# An antibody Fv against an acyl carrier protein

The starting design is an antibody Fv that sits on a helical face of an acyl carrier protein from Oxalobacteraceae, mainly through its heavy chain. Structures and binding outcomes here all come from computation, not from experiment.

Target sequence: MQLANIKERIATCLEKNLDTDRQKLLSDTPFTDLDYDSLTMAEIIFMLEDEFNVKFDNVSSNDYPTNLTDLAKQIQQLLPSGAEVSTASTVPVGTMLQPGAQQC

Starting design: VH: EVQLVQSGAEVKKPGESLKISCKGSGYFSSRKLIGWVRQMPGKGLEWMGVILFRHNLTRYSPSFQGQVTISADKSISTAYLQWSSLKASDTAMYYCARVELDMMGFGLGFGFEVWGKGTTVTVSS VL: QSVLTQPPSASGTPGQRVTISCSGSSSNIGDYYGYWYQQLPGTAPKLFIYRDNPRSSGVPDRFSGSKSGTSASLAISGLRSEDEADYYCAAYDDKSDADVFGTGTKVTVL

The two are predicted to dock like this:
């Protein structure tokens, strides 16, 4: 999956579930400048693990993502090689349902 | 000032369902993370999982994944632990606790700062 | 077998110093904060030490936590009869992807 697609999915997820300006995220505003505390970061980690079906791996205590691009790069590295499979798509083929509570 | 009030003791038979509760009181709304801990008779503590109320996001210990369901109703500040089919081995004390999250990297280390008094569950044939 | 191993018991006379070890690995104590809990008989556990060292509110300063490498320690200086309890260490373990409690240590005051 390309980095730009990952960034857009994260931005959509955070805009929907947190009271965050999408443009601030996309301009790589540091999370500390968005007043994200440790509880908010845990919420983000859980949401994105579910959205992308990945587990964040902590190989270093100093490898904490600081902005949207940094977070997207870490997800990209955790995705399977050539993983363009969007199993998170909740729109069945042939239906135009309004996305509901299933979207991140 | 935050208190966690757990539902009363339960005596059940194998195969029955059960849902026990943990209700926050006081200024609970600023606390959004509840964990569940099992203690079998005469045994140590076992972490079962946690729930973040805001988005109903759960994480389970691998030992409990698929064995129990953790859920919440944030409108009444209540977390739940439930079984669809109890086993005799589910006989234990079950604690809920408010979790303080310490982010050391991506690790989700938890301090269990406020504890409920526990719910005794007895499952016998 | 257990991820965090503690001695099953420890004892001392009033006024002595008792130290409880918690043996882990780089997947838990080595990379993540340790915590310590006291459990008096018939009661819920109580958080005594968080983030390796700081004491929780209301915990006497004779309790201290420390960490060296992959091992954590709880020390009780000036042991008192009310310190007779079970003590558990805890940490996140990235191999299990779970928080884990240690095996527990029963402290007896002689």

Numbering is sequential along each chain, and binder residues are marked heavy or light. Heavy V50, L52, L57 and L108 gather around target F46. Nearby, heavy R54 forms a salt bridge with target E43, and heavy R59 with target E49 and D50. Heavy F106 lies against target I45, F56, P65 and Q74, while light D97 pairs with target K55. This design is our first running best.

## The helical face around target F46

We begin with heavy L57Y + G105L + F106R + L108V, and predicted affinity decreases sharply. Heavy L57 and L108 both rest on target F46, and heavy F106 covers a largely nonpolar patch. Putting a charge on that patch may be costly, but the mutant has no reliable pose to inspect. We keep the starting design.

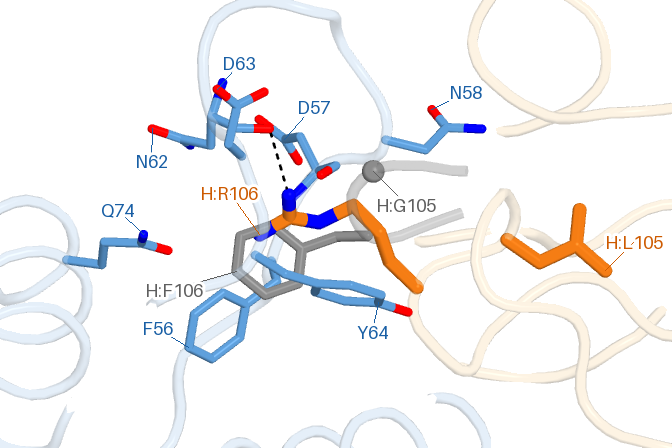
Heavy F106R and G105L near target F56, N58 and Y64, with old side chains in gray, new ones in orange and target residues in blue. In every panel, a dashed line is a polar contact in that particular model; the text goes by what most predictions agree on, which may be fewer bonds.

With heavy K32Y + L52V + L57F + L108F, predicted affinity decreases. Heavy K32 only grazes target L39, but the three leucines all meet target F46. Their replacements are still hydrophobic, so shape may matter as well as chemistry, though the new contacts are uncertain.

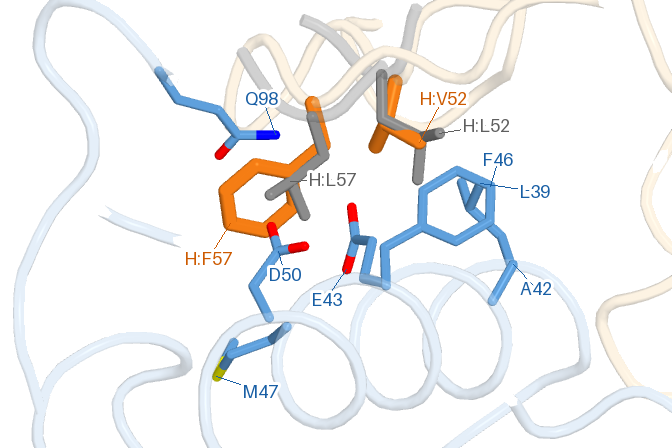
Heavy L57F and L52V beside target L39, E43, F46 and M47.

Heavy V50L + G107L brings a large decrease in predicted affinity. Heavy V50 already touches target F46, and heavy G107 skims target N58. Both substitutions add bulk, so crowding is conceivable, but the model cannot place this mutant with confidence.

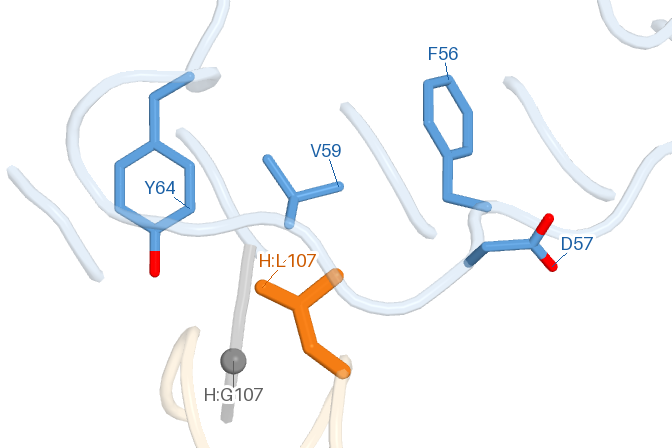
Heavy G107L near target F56, D57, V59 and Y64.

Next comes heavy R59E alone, for which predicted affinity decreases steeply. The arginine lies against target F46, hydrogen-bonds to its backbone and bridges to target E49 and D50. Glutamate would bring a negative charge to those carboxylates, and the likely repulsion seems to outweigh any attraction to nearby target K55. No dependable pose emerges.

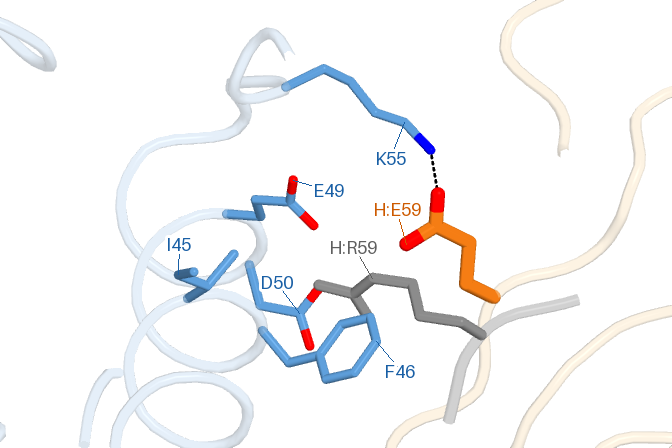
Heavy R59E among target F46, E49, D50 and K55.

Predicted affinity decreases for heavy L52M + R54L + H55Y + G107L. Leucine cannot keep the salt bridge from heavy R54 to target E43. The mutant also alters the packing of heavy L52 on the helix and replaces heavy H55, which hydrogen-bonds to the target N17 backbone. With the pose unresolved, we cannot apportion the loss, and the starting design stays.

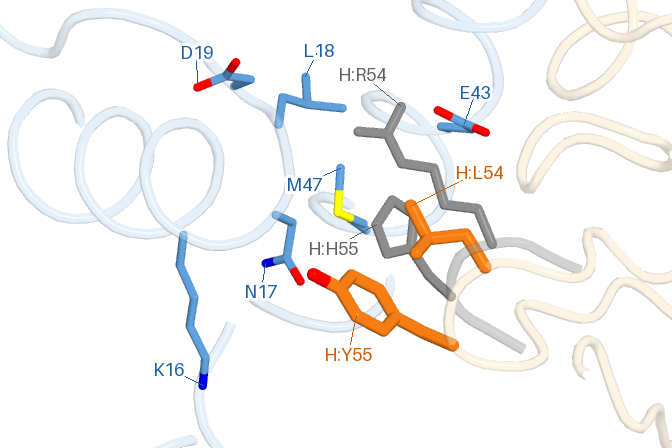
Heavy H55Y and R54L, overlaid on the earlier design's pose, near target N17, L18 and E43.

## Target E43 and the CDR-H3 contacts

For heavy H55R + L101P with light D94I, predicted affinity increases. Heavy R55 keeps the hydrogen bond to target N17 and adds a salt bridge to target E43. Heavy P101 retains the contact with target A42, reaches target L39 and makes a backbone hydrogen bond to target S38. Light I94 settles against target D57 and N58, where the aspartate had no lasting contact.

Heavy L52 gives up target A42 and F46, while heavy L108 gains target A42 and I45. Any of the three substitutions could contribute, and all pass into the new running best.

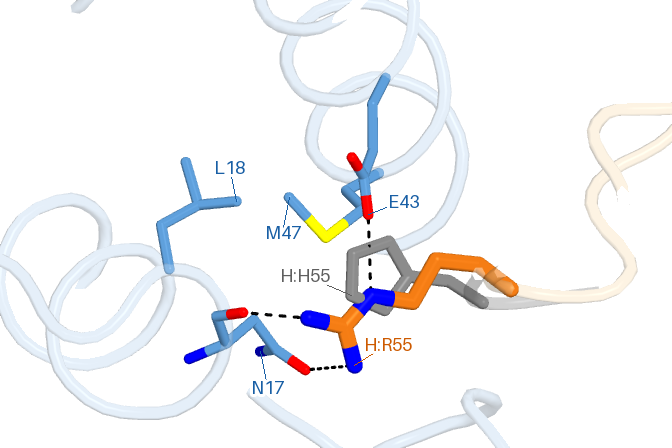
Heavy H55R beside target N17, L18, E43 and M47.

Heavy M104T leaves predicted affinity about the same. In this pose the methionine has no persistent partner, and threonine merely brushes target N62, so there seems little to gain or lose. Methionine stays.

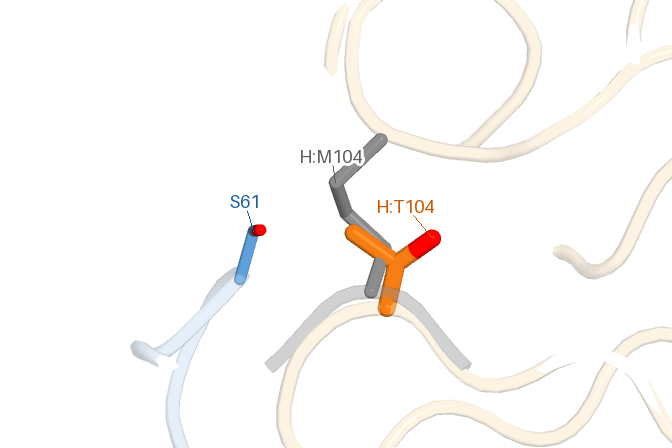
Heavy M104T near target S61.

Combining heavy L33D + L108E with light D31A + I94S makes predicted affinity decrease greatly. Heavy L33 touches target L39, and heavy L108 touches target A42, I45 and F46. Carboxylates are costly to bury against such nonpolar groups, which is a plausible cause, although the pose is unclear. Light I94 is shortened too, while light D31 has no regular contact to lose.

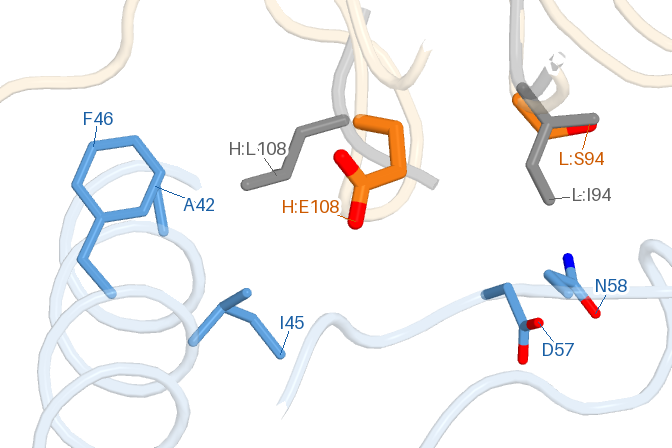
Heavy L108E and light I94S, overlaid on the earlier design's pose, with target A42, I45, F46, D57 and N58.

Heavy R31G + L52N + L57Y with light I94R also gives a large decrease in predicted affinity. Glycine removes the side chain that bridges to target D37 and hydrogen-bonds to target T40. The other substitutions bring polar groups to positions touching target L39, F46 and D57. No trustworthy pose shows which matters most.

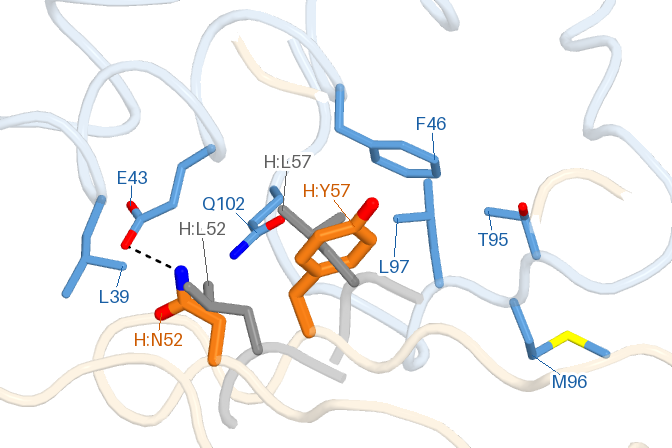
Heavy L57Y and L52N near target L39, E43 and F46.

When we make heavy M104R + F106G + L108E with light I94D, predicted affinity decreases heavily. The ring of heavy F106, lying against target F56, P65, L71 and Q74, disappears, and acids replace heavy L108 and light I94. Lost nonpolar packing is a reasonable explanation, but the mutant's placement is too uncertain to confirm it.

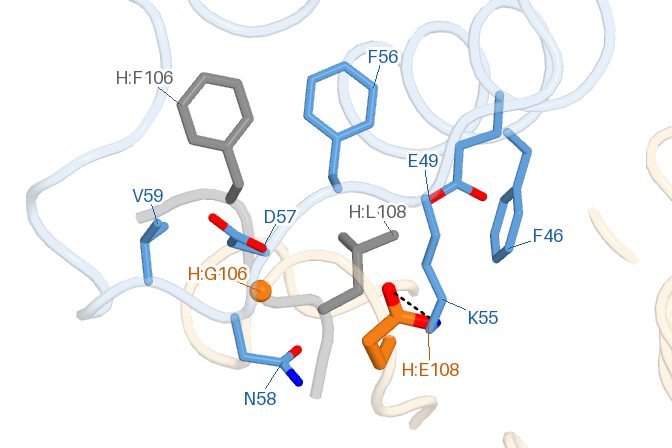
Heavy F106G and L108E near target F46, K55, F56 and V59.

A large decrease in predicted affinity follows heavy P101G + G105Q + G107S. Heavy P101 sits against target S38, L39 and A42, whereas the two glycines make little or no contact. Glycine permits backbone angles that other residues disfavor, and proline restricts them, so these swaps may reshape the loop. The model offers no firm pose, and the running best stands.

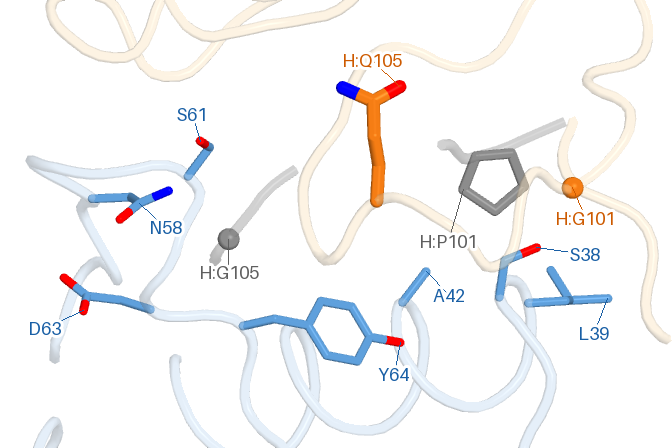
Heavy G105Q and P101G, overlaid on the earlier design's pose, near target S38, L39, A42 and Y64.

With heavy M103F, predicted affinity increases. Methionine touches target M41, Y64 and P65. Phenylalanine lets go of target P65, keeps the other two and extends to target S38, A42 and I45. A broad, rigid ring appears to fill this mostly nonpolar site better, even though heavy L33 loses target L39 and heavy L108 loses target I45. This mutant becomes the running best.

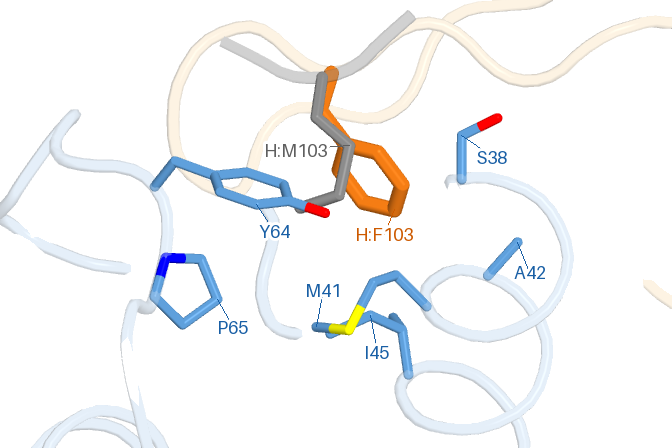
Heavy M103F among target S38, M41, A42, I45, Y64 and P65.

## CDR-H2 and the flanking target loops

Heavy L57T + T58E + R59G with light Y32F decreases predicted affinity by a wide margin. The pose shifts, and none of the new residues holds a stable contact. Heavy positions 57 and 59 both lose target F46, and the salt bridges to target E49 and D50 vanish. Heavy R31 also loses its bridge to target D37. The result fits the importance of heavy R59 seen earlier, though other changes share in it.

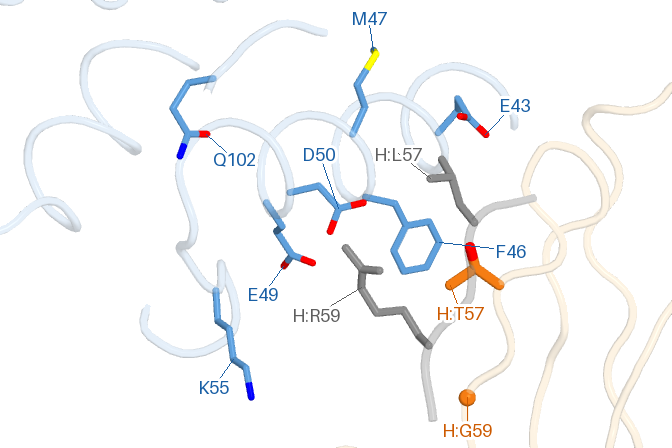
Heavy L57T and R59G near target F46, M47, E49 and D50.

Predicted affinity increases with heavy L33I + N56F + G107D and light D97Q. Heavy I33 makes firmer contact with target L39. Heavy F56 lies along target Q98, G100 and A101, a loop that asparagine only skirted. Light Q97 trades the salt bridge to target K55 for packing against it and a hydrogen bond to the target F56 backbone, and removes a negative charge near target D57. Heavy D107 makes only glancing contacts.

The pose moves as well, with heavy L52 regaining target A42 and F46, so no single substitution can take the credit. All four join the running best.

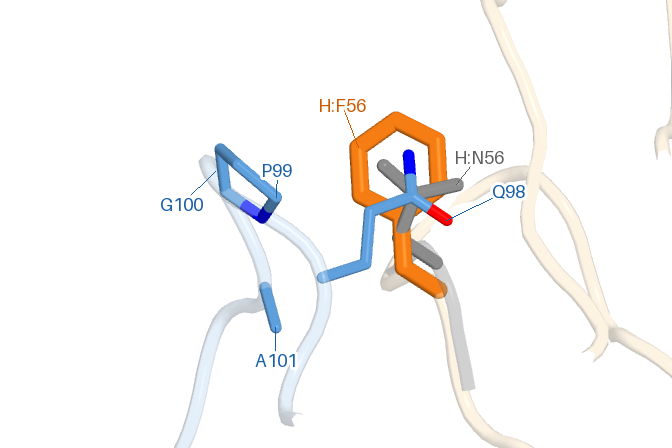
Heavy N56F along target Q98, P99, G100 and A101.

For heavy R59T + G105N + F106S, predicted affinity decreases drastically. In the running best, heavy F106 now lies against target D37, S38, M41 and Y64, and heavy G105 is close to target S38. Serine cannot cover that surface, and threonine cannot replace the salt bridges of heavy R59. Either loss could matter, but the new pose is undetermined.

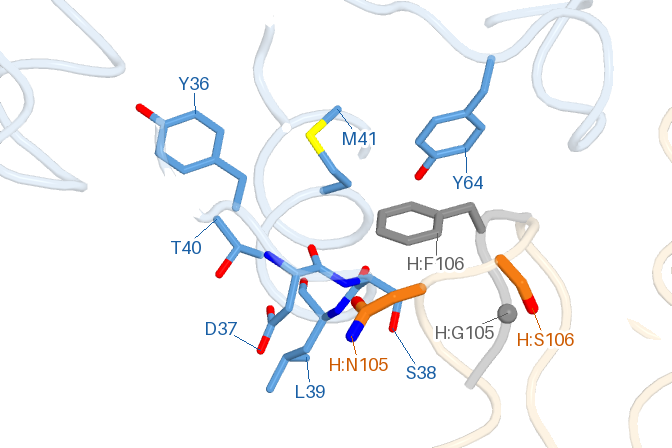
Heavy F106S and G105N, overlaid on the earlier design's pose, near target D37, S38, M41 and Y64.

Heavy P101V makes essentially no difference to predicted affinity. Both residues touch target L39, suggesting that either compact nonpolar side chain will do in this pose. Elsewhere, heavy R55 regains its bridge to target E43, while some contacts with target Q98 and A42 go. We keep proline.

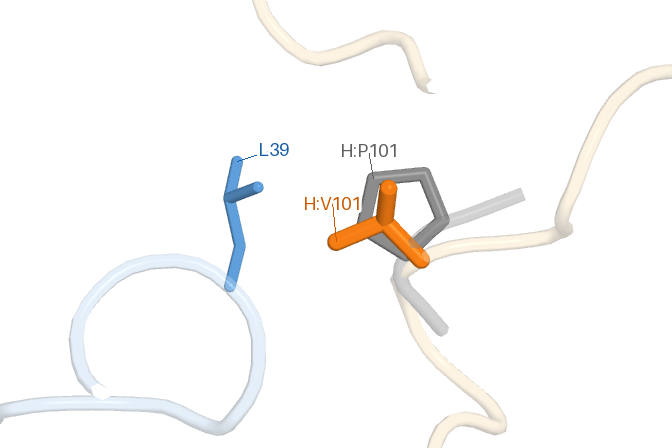
Heavy P101V beside target L39.

Now take heavy L57F by itself: predicted affinity decreases. Leucine meets target E43, F46 and M47, whereas phenylalanine misses target E43. Heavy L52 also loses target L39, and heavy L108 loses target A42 and F46. New contacts with target V59, S60 and S61 apparently do not compensate. The ring may disturb how the binder sits on the helix, and leucine stays.

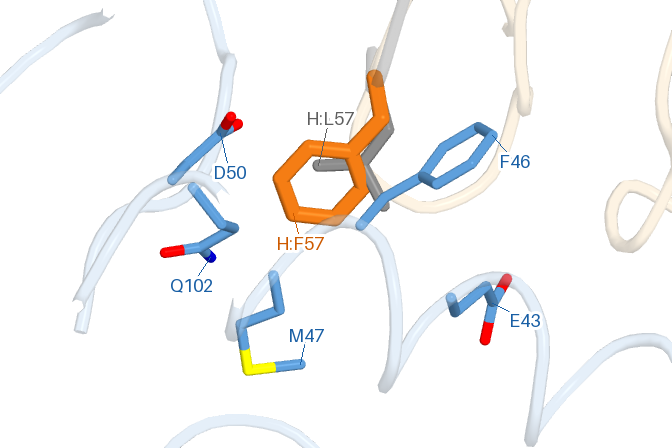
Heavy L57F beside target E43, F46 and M47.

With heavy F56M + L108P, predicted affinity increases. Heavy M56 keeps target Q98 and G100 but not A101, and heavy P108 keeps target V59 while leaving A42, I45 and F46. Both touch less than before, so their own contacts do not explain the gain. It may come from adjustments nearby, as heavy I51 reaches target Q98, heavy R54 reaches target L39 and heavy R55 reaches target E43. Both substitutions are kept.

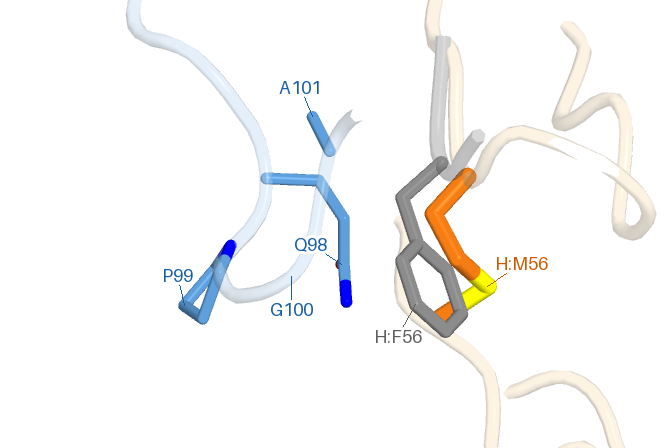
Heavy F56M near target Q98, P99, G100 and A101.

## The whole interface

That mutant is the best overall, with a confidently modelled interface and predicted affinity far above the start. It carries heavy L33I + H55R + N56M + L101P + M103F + G107D + L108P and light D94I + D97Q.

Final design: VH: EVQLVQSGAEVKKPGESLKISCKGSGYFSSRKIIGWVRQMPGKGLEWMGVILFRRMLTRYSPSFQGQVTISADKSISTAYLQWSSLKASDTAMYYCARVEPDFMGFDPGFGFEVWGKGTTVTVSS VL: QSVLTQPPSASGTPGQRVTISCSGSSSNIGDYYGYWYQQLPGTAPKLFIYRDNPRSSGVPDRFSGSKSGTSASLAISGLRSEDEADYYCAAYDIKSQADVFGTGTKVTVL

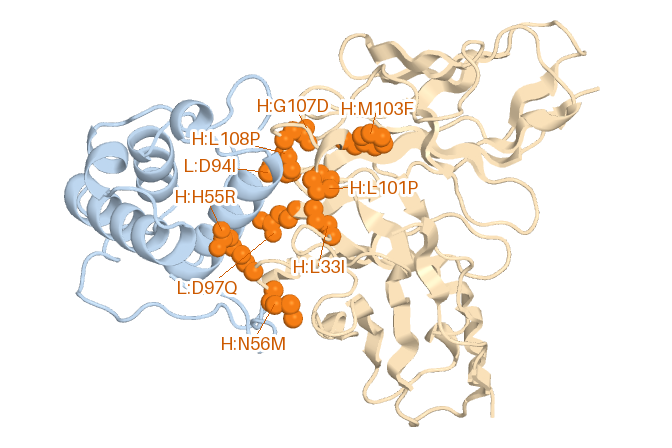
The final complex, with the target in pale blue, the binder in pale orange and side chains that differ from the start as orange spheres.

The predictions favor a nonpolar center bordered by arginines. Heavy I33, L52, L57 and F110 cover target L39, F46 and M47, with leucine preferred to phenylalanine at heavy 57. Heavy R31 pairs with target D37, heavy R54 and R55 with target E43, and heavy R59 with target E49 and D50. Of these arginines, only heavy R59 is changed in isolation, and reversing its charge is strongly disfavored.

In CDR-H3, the predictions favor phenylalanine at heavy 103, although the final pose has heavy F106 covering target M41 and Y64 instead. Heavy 101 accepts proline or valine. At the edges, the favored design places heavy M56 on target Q98, heavy P108 on target V59, and uncharged light I94 and Q97 on target D57 and K55.

Avoid negative charge facing target E49 and D50. On the weaker evidence of combined substitutions, also avoid acids at heavy 33 and 108, and the loss of the aromatic ring at heavy 106.